# Fitting a nanobody to a RelE/ParE family toxin

The nanobody covers a mostly helical surface of its target, a type II toxin-antitoxin system RelE/ParE family toxin, along with a neighboring strand and loop. Acidic side chains lie among aromatic rings on this surface. No structure or shift in binding described here comes from measurement; all are predictions.

Target sequence: MPNFCVEFYETPQGTFPAEEFIDEQDSKMQAKLYRLIELLEIKGSELREPYSKALRDGIFELRAQQGGDRARVLYFFVVGRRVILTNGFIKKTPKTPLSEIETARRARDAFMQNEVK

Starting nanobody: EVQLVESGGGLVQPGGSLRLSCAASGFLFIYRGMSWVRQAPGKGLEWVSYIEAKTGTTNYADSVKGRFTISRDNSKNTLYLQMNSLRAEDTASYYCARHRLSGNSINVWGQGTLVTVSS

The two are predicted to dock like this:
Amino acid sequence: MPNFCVEFYETPQGTFPAEEFIDEQDSKMQAKLYRLIELLEIKGSELREPYSKALRDGIFELRAQQGGDRARVLYFFVVGRRVILTNGFIKKTPKTPLSEIETARRARDAFMQNEVK
Amino acid sequence: EVQLVESGGGLVQPGGSLRLSCAASGFLFIYRGMSWVRQAPGKGLEWVSYIEAKTGTTNYADSVKGRFTISRDNSKNTLYLQMNSLRAEDTASYYCARHRLSGNSINVWGQGTLVTVSS
Repeated sequence: MPNFCVEFYETPQGTFPAEEFIDEQDSKMQAKLYRLIELLEIKGSELREPYSKALRDGIFELRAQQGGDRARVLYFFVVGRRVILTNGFIKKTPKTPLSEIETARRARDAFMQNEVK
Repeated sequence: EVQLVESGGGLVQPGGSLRLSCAASGFLFIYRGMSWVRQAPGKGLEWVSYIEAKTGTTNYADSVKGRFTISRDNSKNTLYLQMNSLRAEDTASYYCARHRLSGNSINVWGQGTLVTVSS
């Protein structure tokens, strides 16, 4: 039985960046990303390297590799054992770009505003 | 590329049967909840049926309960709608639809297949 519920962030424009990123990947990478999401549902905050890494400001990354591509999907935790996937990308540099981390932070801010509705 | 392609529509007499198929490609079908949605000529969209990815649990609109059966074959990446005891009011374009991973909304549509129920 999973301990956490994993959700995908929806932008104010009605798009779902992390889900769209997964859809853009080939089937082998998609399978790896779905397996990581299943592990995240089970482990939550206990998920560790090599599957996940804490970045900064409460932002974490799921980590998959397939065929030389390093896929990353950023996420944050919400009270009530909820995990929100914000955005995904193929990592081209040794460090996660600050722009991707900032995108995840903005998604968190927007998400938290919608939660008060 | 993510695609849904419907087939199996056609002309059928009232009381007859048809089975619609929807071939899915470009995504992991087994992880996605799927629906059939129909649109009668000149009318709005009407949700018909839904099947969950994980549980296989099915739901139906009241207008089709007992007559239509949704199913999926994950080995063939195919969604089905068995339509029995067809009526004139079932005449519509039938669309295969893939649900988002979160929430109940639909994010991929097929092009539709026309079902005409007429004498």

Numbering runs sequentially along each chain and follows no antibody scheme. Of the nanobody's binding loops, CDR1 lies against target Gln30, Ala31, Tyr34 and Glu38 and extends to Glu19 and Asp23. CDR2 reaches target Glu41, while CDR3 meets target Phe8, Phe16, Glu19, Asp23 and Tyr34. Each mutant is built from, and compared with, the working design, meaning the best one so far.

## 1. p.Arg32Tyr

Binder Arg32, in CDR1, rests against target Glu19 and forms salt bridges with Glu19 and Asp23. Replacing it with tyrosine is predicted to diminish binding, so arginine stays. The mutant cannot be placed reliably on the target, which leaves its contacts unknown. A likely cause is the lost charge, since a neutral ring cannot form salt bridges.

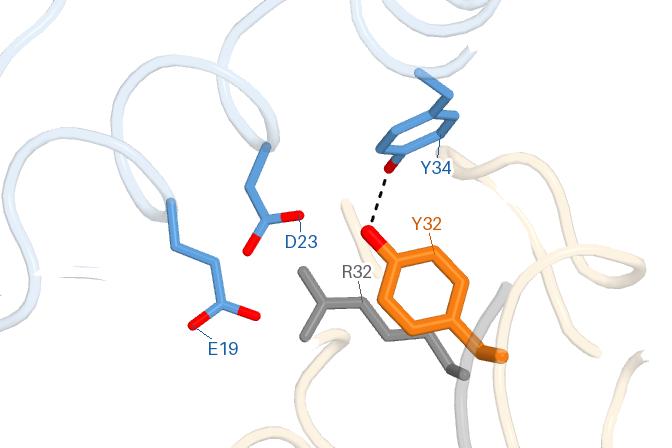
The p.Arg32Tyr change, with the old side chain in gray, the new one in orange, and target Glu19, Asp23 and Tyr34 in blue. In every panel, a dashed line is a polar contact in that particular model; the text goes by what most predictions agree on, which may be fewer bonds.

## 2. p.Arg100His

In CDR3, binder Arg100 lies against target Phe16. Histidine here is predicted to boost binding greatly, and this mutant becomes the working design. His100 keeps the Phe16 contact and also packs against target Glu19, to which it forms a hydrogen bond. Its compact ring probably suits a spot with both aromatic and acidic neighbors, offering a flat face and a well-placed hydrogen bond donor.

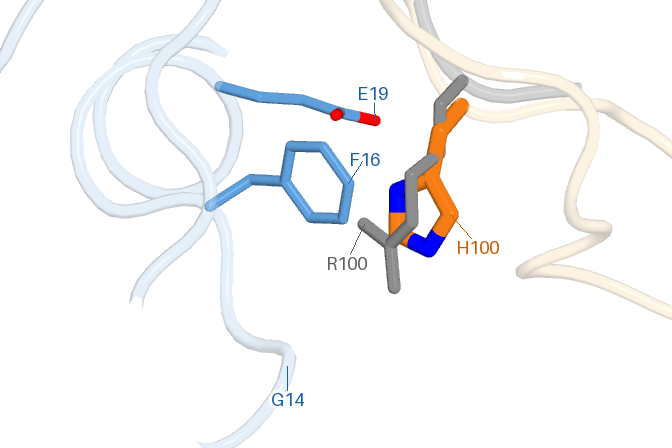
The p.Arg100His change beside target Gly14, Phe16 and Glu19.

## 3. p.Leu101Ile and p.Ser102Trp

Binder Leu101, in CDR3, nestles among target Phe8, Glu19 and Tyr34, and its backbone hydrogen-bonds to Glu19. Binder Ser102 touches Phe8 and hydrogen-bonds to that residue's backbone. With isoleucine and tryptophan in their places, the mutant scores far below the working design and is dropped. No dependable arrangement emerges. Isoleucine's branching near the backbone or tryptophan's bulk could each unseat the loop.

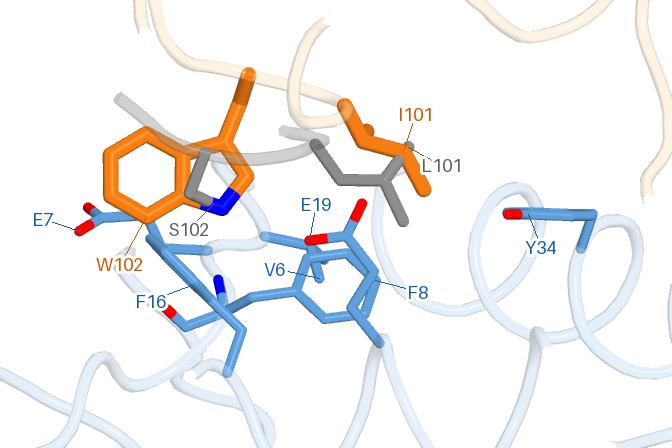
Changes p.Leu101Ile and p.Ser102Trp near target Phe8, Phe16, Glu19 and Tyr34.

## 4. p.Tyr31Phe and p.His100Arg

Binder Tyr31, in CDR1, contacts target Tyr34 and Glu38 and hydrogen-bonds to the latter. It loses its hydroxyl, while His100, against target Phe16 and Glu19, reverts to arginine. By the model, this mutant is far less likely to bind, and it is set aside. Its contacts are uncertain. Undoing the gain of mutant 2 could explain the result, so we learn little about phenylalanine.

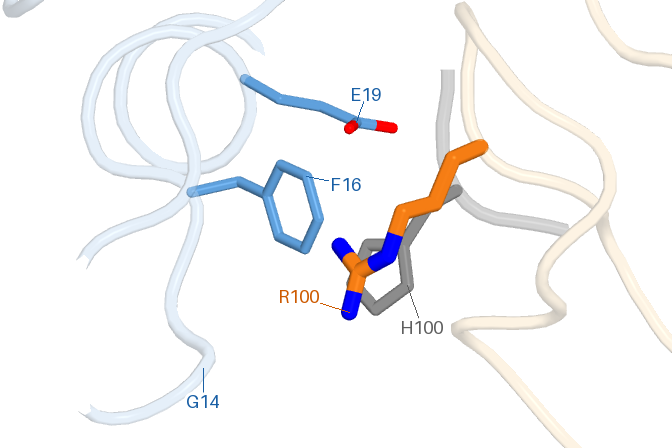
The p.His100Arg change with target Gly14, Phe16 and Glu19.

## 5. p.Arg32Asp and p.Ser102Thr

Aspartate replaces binder Arg32, the partner of target Glu19 and Asp23, and threonine replaces Ser102 beside target Phe8. The pair is predicted to destabilize the complex severely, and neither change is kept. The model settles on no clear placement. Repulsion between aspartate and the target's acids is a plausible cause, although threonine's extra methyl group may contribute.

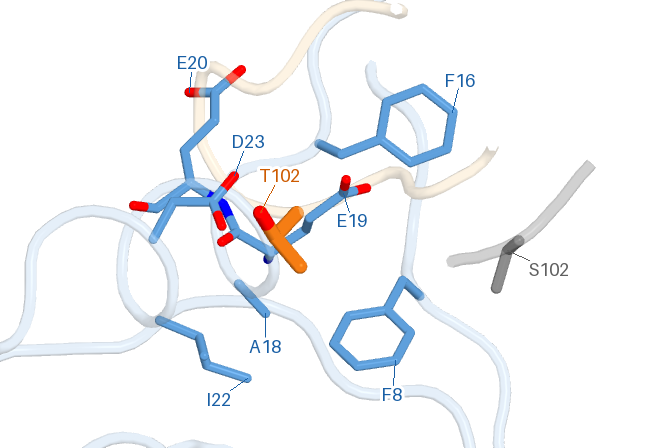
The p.Ser102Thr change, overlaid on the earlier design's pose, with target residues including Phe8, Phe16, Glu19 and Asp23.

## 6. p.Arg98Lys and p.Leu101Phe

Binder Arg98, in CDR3, forms a salt bridge with target Asp23. It becomes lysine, and Leu101, among target Phe8, Glu19 and Tyr34, becomes phenylalanine. The mutant scores far below the working design, which stands. With no trustworthy structure, the reason is conjecture: lysine keeps the charge but lacks arginine's broad hydrogen-bonding tip, and a rigid ring may not fit leucine's space.

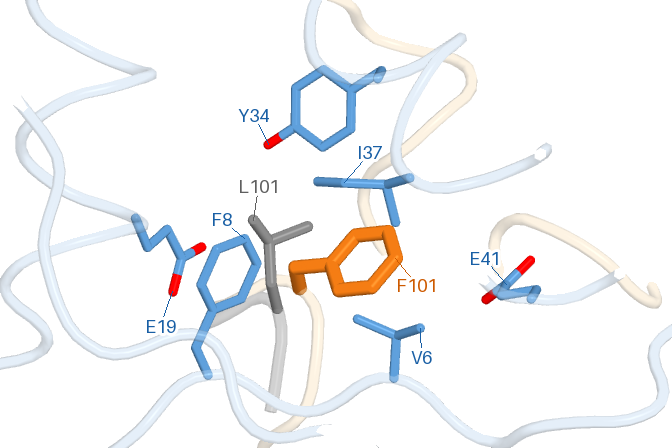
The p.Leu101Phe change amid target Phe8, Glu19, Tyr34 and Ile37.

## 7. p.Phe27Gly and p.Arg32Lys

In CDR1, glycine replaces Phe27, which only grazes target Gln30, and lysine replaces Arg32 opposite target Glu19 and Asp23. These changes are predicted to diminish binding sharply and are discarded. The new interface is unresolved. Positive charge alone may be insufficient at position 32, or exchanging a large ring for flexible glycine may loosen the loop.

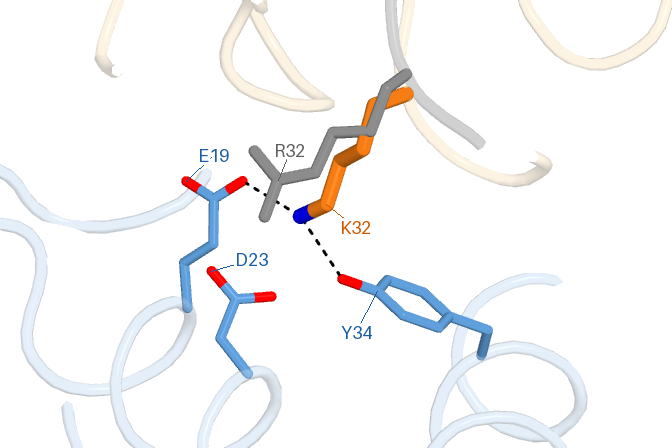
The p.Arg32Lys change near target Glu19, Asp23 and Tyr34.

## 8. p.Arg98Lys and p.Ser102Leu

Binder Arg98, paired with target Asp23, becomes lysine, while Ser102, bonded to the backbone of target Phe8, becomes leucine. The model finds binding much less likely, and the working design is unchanged. The mutant has no convincing docked position. Leucine has no hydroxyl and might crowd the target strand, but its effect cannot be separated from lysine's.

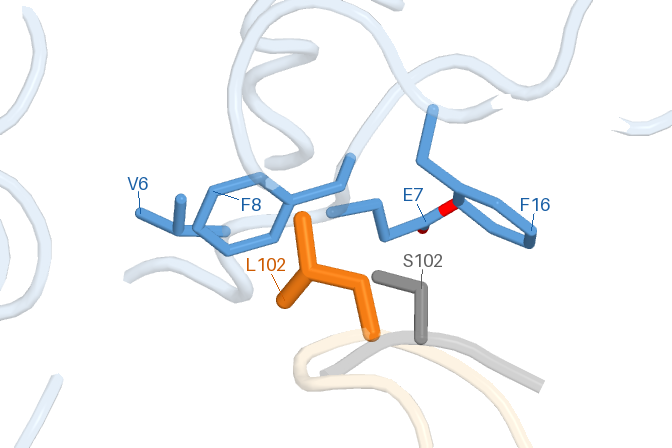
The p.Ser102Leu change, superimposed on the earlier design's pose, with target Val6, Glu7, Phe8 and Phe16.

## 9. p.Leu28Ile and p.Asn107Ser

Binder Leu28, in CDR1, lies across target Gln30, Ala31 and Tyr34, and Asn107, in CDR3, hydrogen-bonds to target Glu19. Changing them to isoleucine and serine is predicted to stabilize the complex, and both enter the working design. Ile28 touches the same residues as leucine, whereas Ser107 loses the hydrogen bond and hardly reaches Glu19. These contacts do not explain the gain, and neither change can take sole credit.

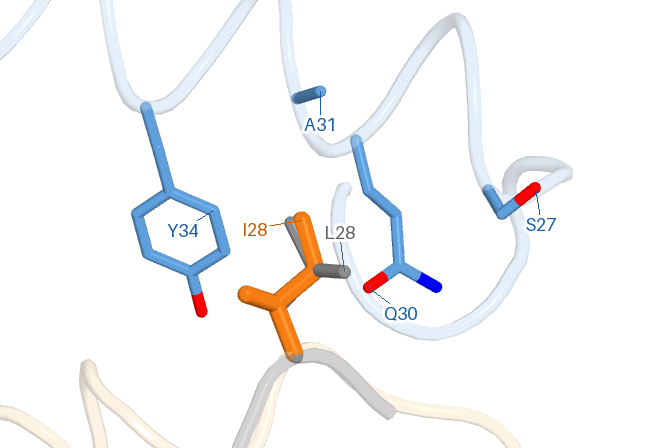
The p.Leu28Ile change against target Ser27, Gln30, Ala31 and Tyr34.

## 10. p.Leu101Ser and p.Ser102Gln

Serine replaces binder Leu101, which contacts target Phe8, Glu19 and Tyr34, and glutamine replaces Ser102 next to Phe8. The mutant scores far below the working design and is rejected. Ser101 retains Phe8 and adds a hydrogen bond to Glu19, but no longer packs against Glu19 or Tyr34. Gln102 preserves serine's contacts. A salt bridge that binder Arg98 makes to Glu19 in the working design also disappears. The added hydrogen bond apparently cannot repay these losses.

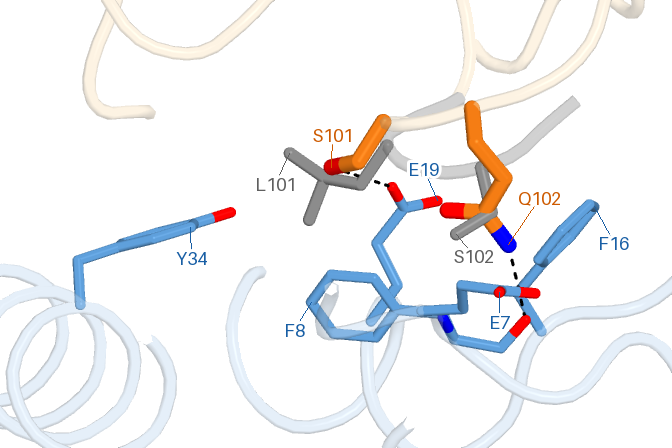
Changes p.Leu101Ser and p.Ser102Gln with target Phe8, Phe16, Glu19 and Tyr34.

## 11. p.Arg98Lys and p.Leu101Glu

Binder Arg98, bridging target Glu19 and Asp23, becomes lysine, and Leu101, beside target Phe8, Glu19 and Tyr34, becomes glutamate. Together they are predicted to destabilize the complex greatly, so both are left behind. No reliable contacts can be read. Glutamate would put a negative charge among aromatic rings and next to another acid, a probable penalty on top of any from lysine.

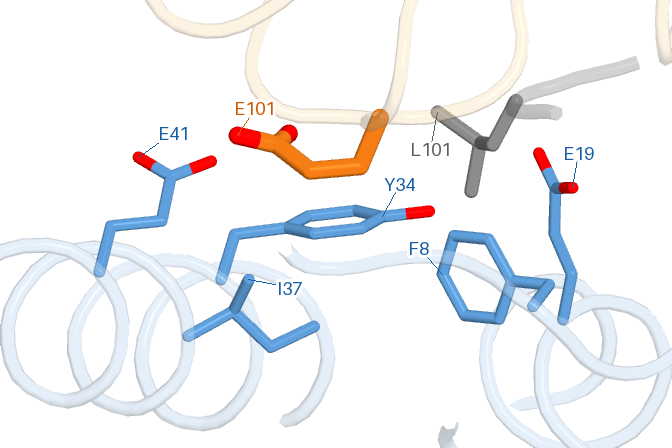
The p.Leu101Glu change near target Phe8, Glu19, Tyr34 and Glu41.

## 12. p.Ile28Tyr and p.Tyr31Phe

Binder Ile28, on target Gln30, Ala31 and Tyr34, becomes tyrosine. Binder Tyr31, on target Tyr34 and Glu38, becomes phenylalanine. The mutant is less likely to bind, by the model, and is not adopted. Tyr28 keeps Ala31 and Tyr34 but trades packing on Gln30 for a backbone hydrogen bond. Phe31 packs as before without the hydrogen bond to Glu38. Either difference might be responsible.

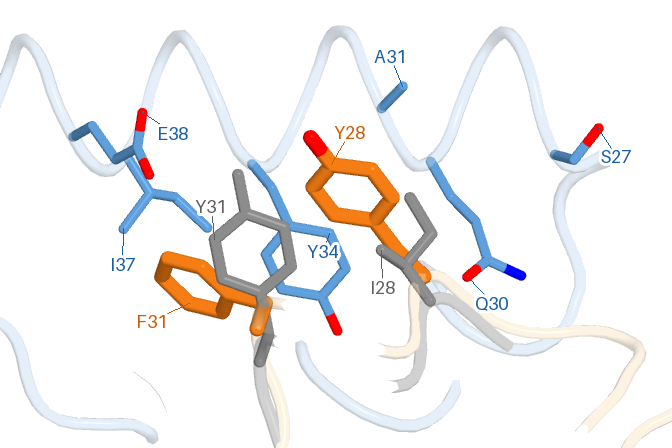
Changes p.Ile28Tyr and p.Tyr31Phe along target Gln30, Ala31, Tyr34 and Glu38.

## 13. p.Ile28Leu and p.His100Arg

Starting residues return in place of binder Ile28, against target Gln30, Ala31 and Tyr34, and His100, against target Phe16 and Glu19. This is predicted to diminish binding greatly, so the working design holds. Leu28 adds contact with target Ser27 and a backbone hydrogen bond to Gln30. Arg100 touches histidine's partners but lacks its hydrogen bond, and binder Arg32 stops packing against Glu19. Given mutant 2, position 100 is the likelier cause.

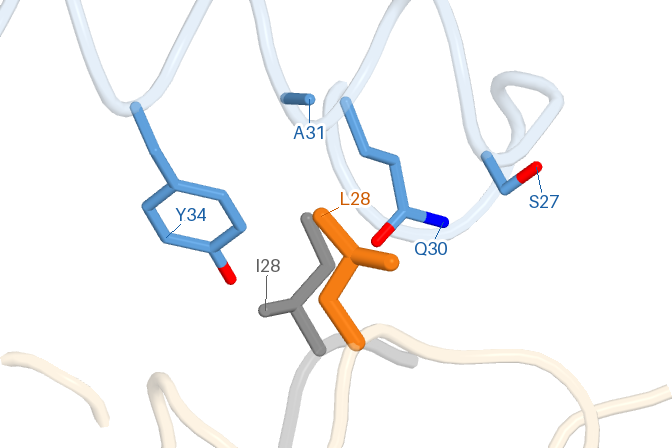
The p.Ile28Leu change beside target Ser27, Gln30, Ala31 and Tyr34.

## 14. p.Gly26Lys

Binder Gly26, in CDR1, only brushes target Gln30 in the working design. With lysine there, the mutant scores about level, and glycine is retained. Lys26 makes the same glancing contact, suggesting that this edge of the interface has room for a long side chain but offers it no partner.

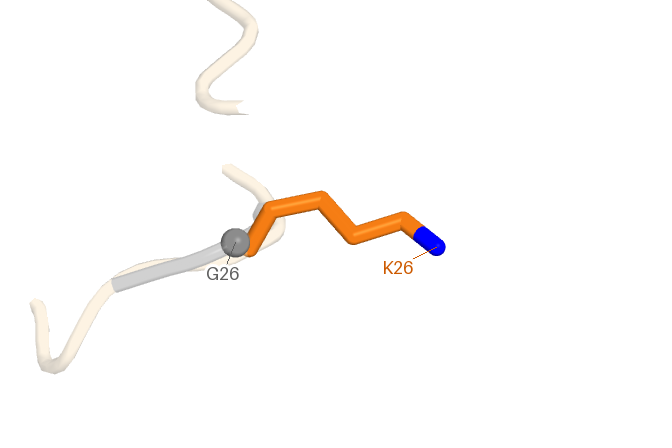
The p.Gly26Lys change, with no target residue close enough to draw.

## 15. p.Gly26Asn and p.His100Tyr

Asparagine replaces binder Gly26, at the fringe of target Gln30, and tyrosine replaces His100 against target Phe16 and Glu19. The combination is predicted to destabilize the complex markedly and goes no further. Asn26 remains peripheral, while Tyr100 keeps the packing but loses the hydrogen bond to Glu19. That acid also loses its packing with binder Arg32 and its salt bridge with Arg98. A new hydrogen bond from Arg32 to target Tyr34 and contact between binder Ser102 and Phe16 seem not to compensate. A ring alone is probably insufficient at position 100.

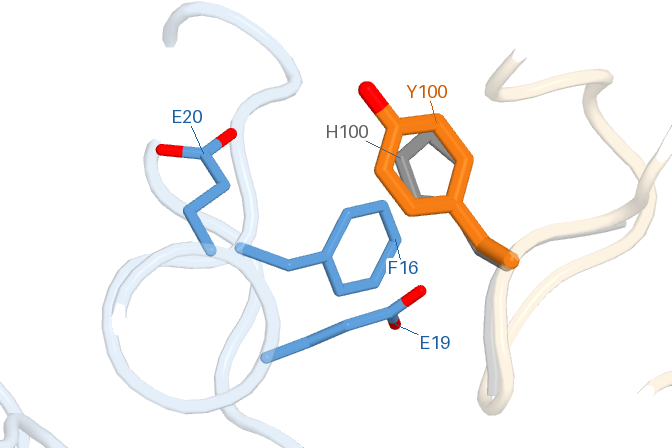
The p.His100Tyr change with target Phe16, Glu19 and Glu20.

## 16. p.His100Lys and p.Leu101Val

Binder His100 and Leu101 both contact target Glu19 and between them cover target Phe8, Phe16 and Tyr34. With lysine and valine in their places, the nanobody is far less likely to bind, by the model, and neither change survives. Its position on the target is uncertain. Flexible lysine may miss histidine's geometry, and shorter valine may fall short of the aromatic rings.

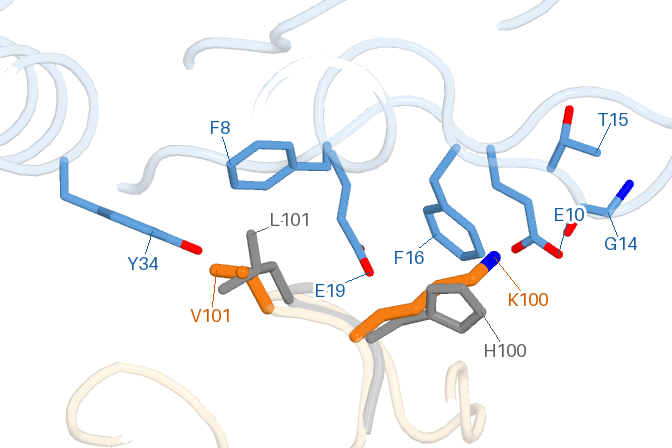
Changes p.His100Lys and p.Leu101Val, laid onto the earlier design's pose, near target Phe8, Phe16, Glu19 and Tyr34.

## 17. p.Gly26Lys and p.Phe29Leu

In CDR1, Gly26, which skims target Gln30, becomes lysine, and Phe29, which has no consistent target contact, becomes leucine. The pair is predicted to boost binding, and both join the working design. Lys26 makes a backbone hydrogen bond to Gln30, while Leu29 still has no steady partner. Binder Lys54, in CDR2, gains packing and a salt bridge with target Glu38. Meanwhile, binder Tyr31 releases Glu38, and Ile28 leaves target Tyr34. Since lysine alone is neutral in mutant 14, Leu29 appears to matter, alone or with Lys26, perhaps by altering how the loop sits.

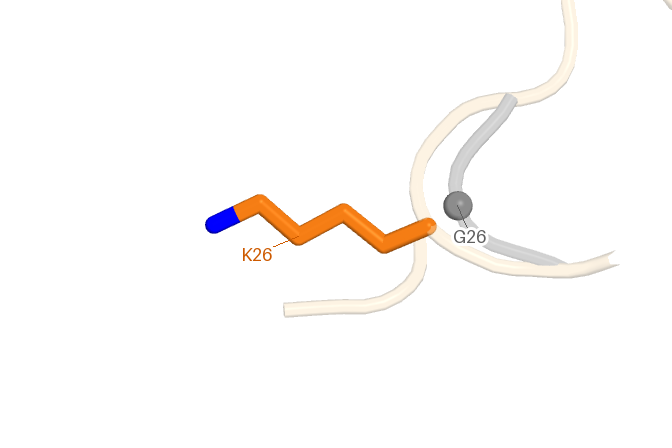
A close view of p.Gly26Lys, with no target residue within drawing distance.

## 18. p.Arg98Lys and p.Ser102Thr

Lysine replaces binder Arg98, which pairs with target Glu19 and Asp23, and threonine replaces Ser102 at target Phe8. The mutant scores far below the working design and is discarded. Thr102 reproduces serine's contacts, but Lys98 bridges only to Asp23. Packing is also lost between binder Val2 and Asp23, and between binder Lys54 and target Glu38. This points toward lysine's shorter reach, though threonine is not cleared.

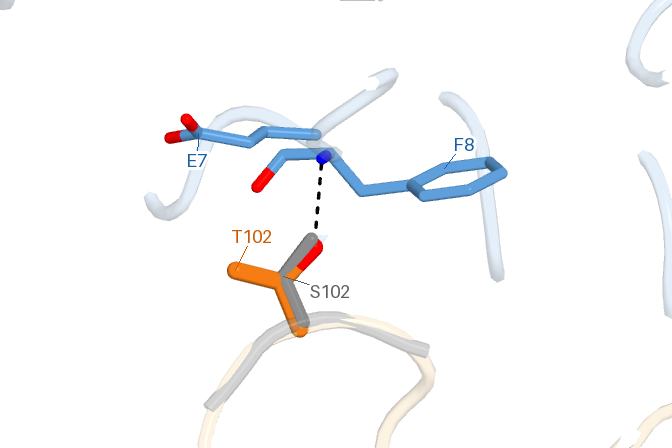
The p.Ser102Thr change next to target Glu7 and Phe8.

## 19. p.Arg98Lys and p.Ser102Met

Binder Arg98, spanning target Glu19 and Asp23, again becomes lysine, while Ser102, on target Phe8, becomes methionine. The changes are predicted to diminish binding steeply and are not kept. The model offers no firm arrangement. Weaker pairing with the acids and crowding by methionine are both possible.

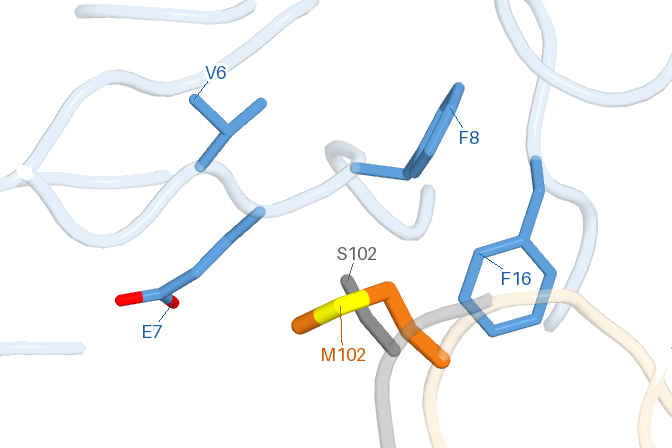
The p.Ser102Met change with target Val6, Glu7, Phe8 and Phe16.

## The resulting design

Mutant 17 is the best overall. It carries p.Gly26Lys, p.Leu28Ile, p.Phe29Leu, p.Arg100His and p.Asn107Ser, scores far above the starting nanobody, and has a confidently predicted interface.

Final sequence: EVQLVESGGGLVQPGGSLRLSCAASKFILIYRGMSWVRQAPGKGLEWVSYIEAKTGTTNYADSVKGRFTISRDNSKNTLYLQMNSLRAEDTASYYCARHHLSGNSISVWGQGTLVTVSS

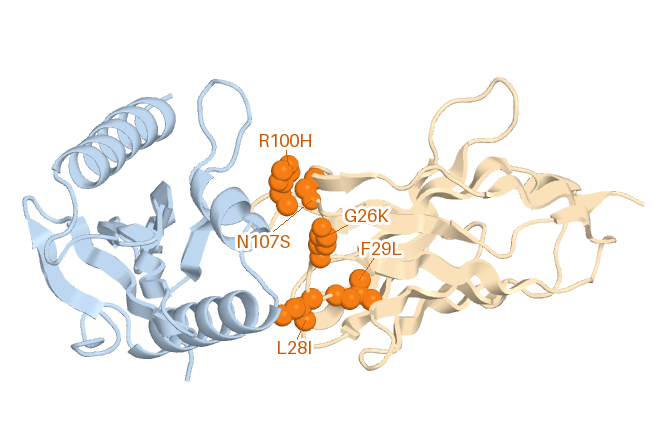
The whole final complex, with the target in pale blue, the binder in pale orange, and side chains that differ from the start as orange spheres.

## What this target wants

The predictions favor a binder that surrounds target Glu19 and Asp23, with arginines at positions 32 and 98 forming salt bridges to both. Histidine at 100, touching target Phe16 and hydrogen-bonding to Glu19, gives the clearest individual gain. Beside it, the favored residues are a hydrophobic leucine at 101, spanning target Phe8 and Tyr34, and a small, polar serine at 102, against the backbone of Phe8.

Toward the edge, the predictions favor Ile28 on target Gln30 and Ala31, Tyr31 on target Tyr34, and Lys54 opposite target Glu38. Position 26 accepts lysine, and the gain on pairing it with Leu29 suggests that residues outside the contact surface deserve attention.

The predictions argue against removing the positive charge at 32 or putting arginine at 100, where an extra charge does not help despite the nearby acids. Mutants with lysine at 98, lysine or tyrosine at 100, or any tested replacement at 101 or 102 also score far lower. Those changes always come with a second one, so individual blame is uncertain, but even conservative swaps in this stretch of CDR3 are best treated with caution.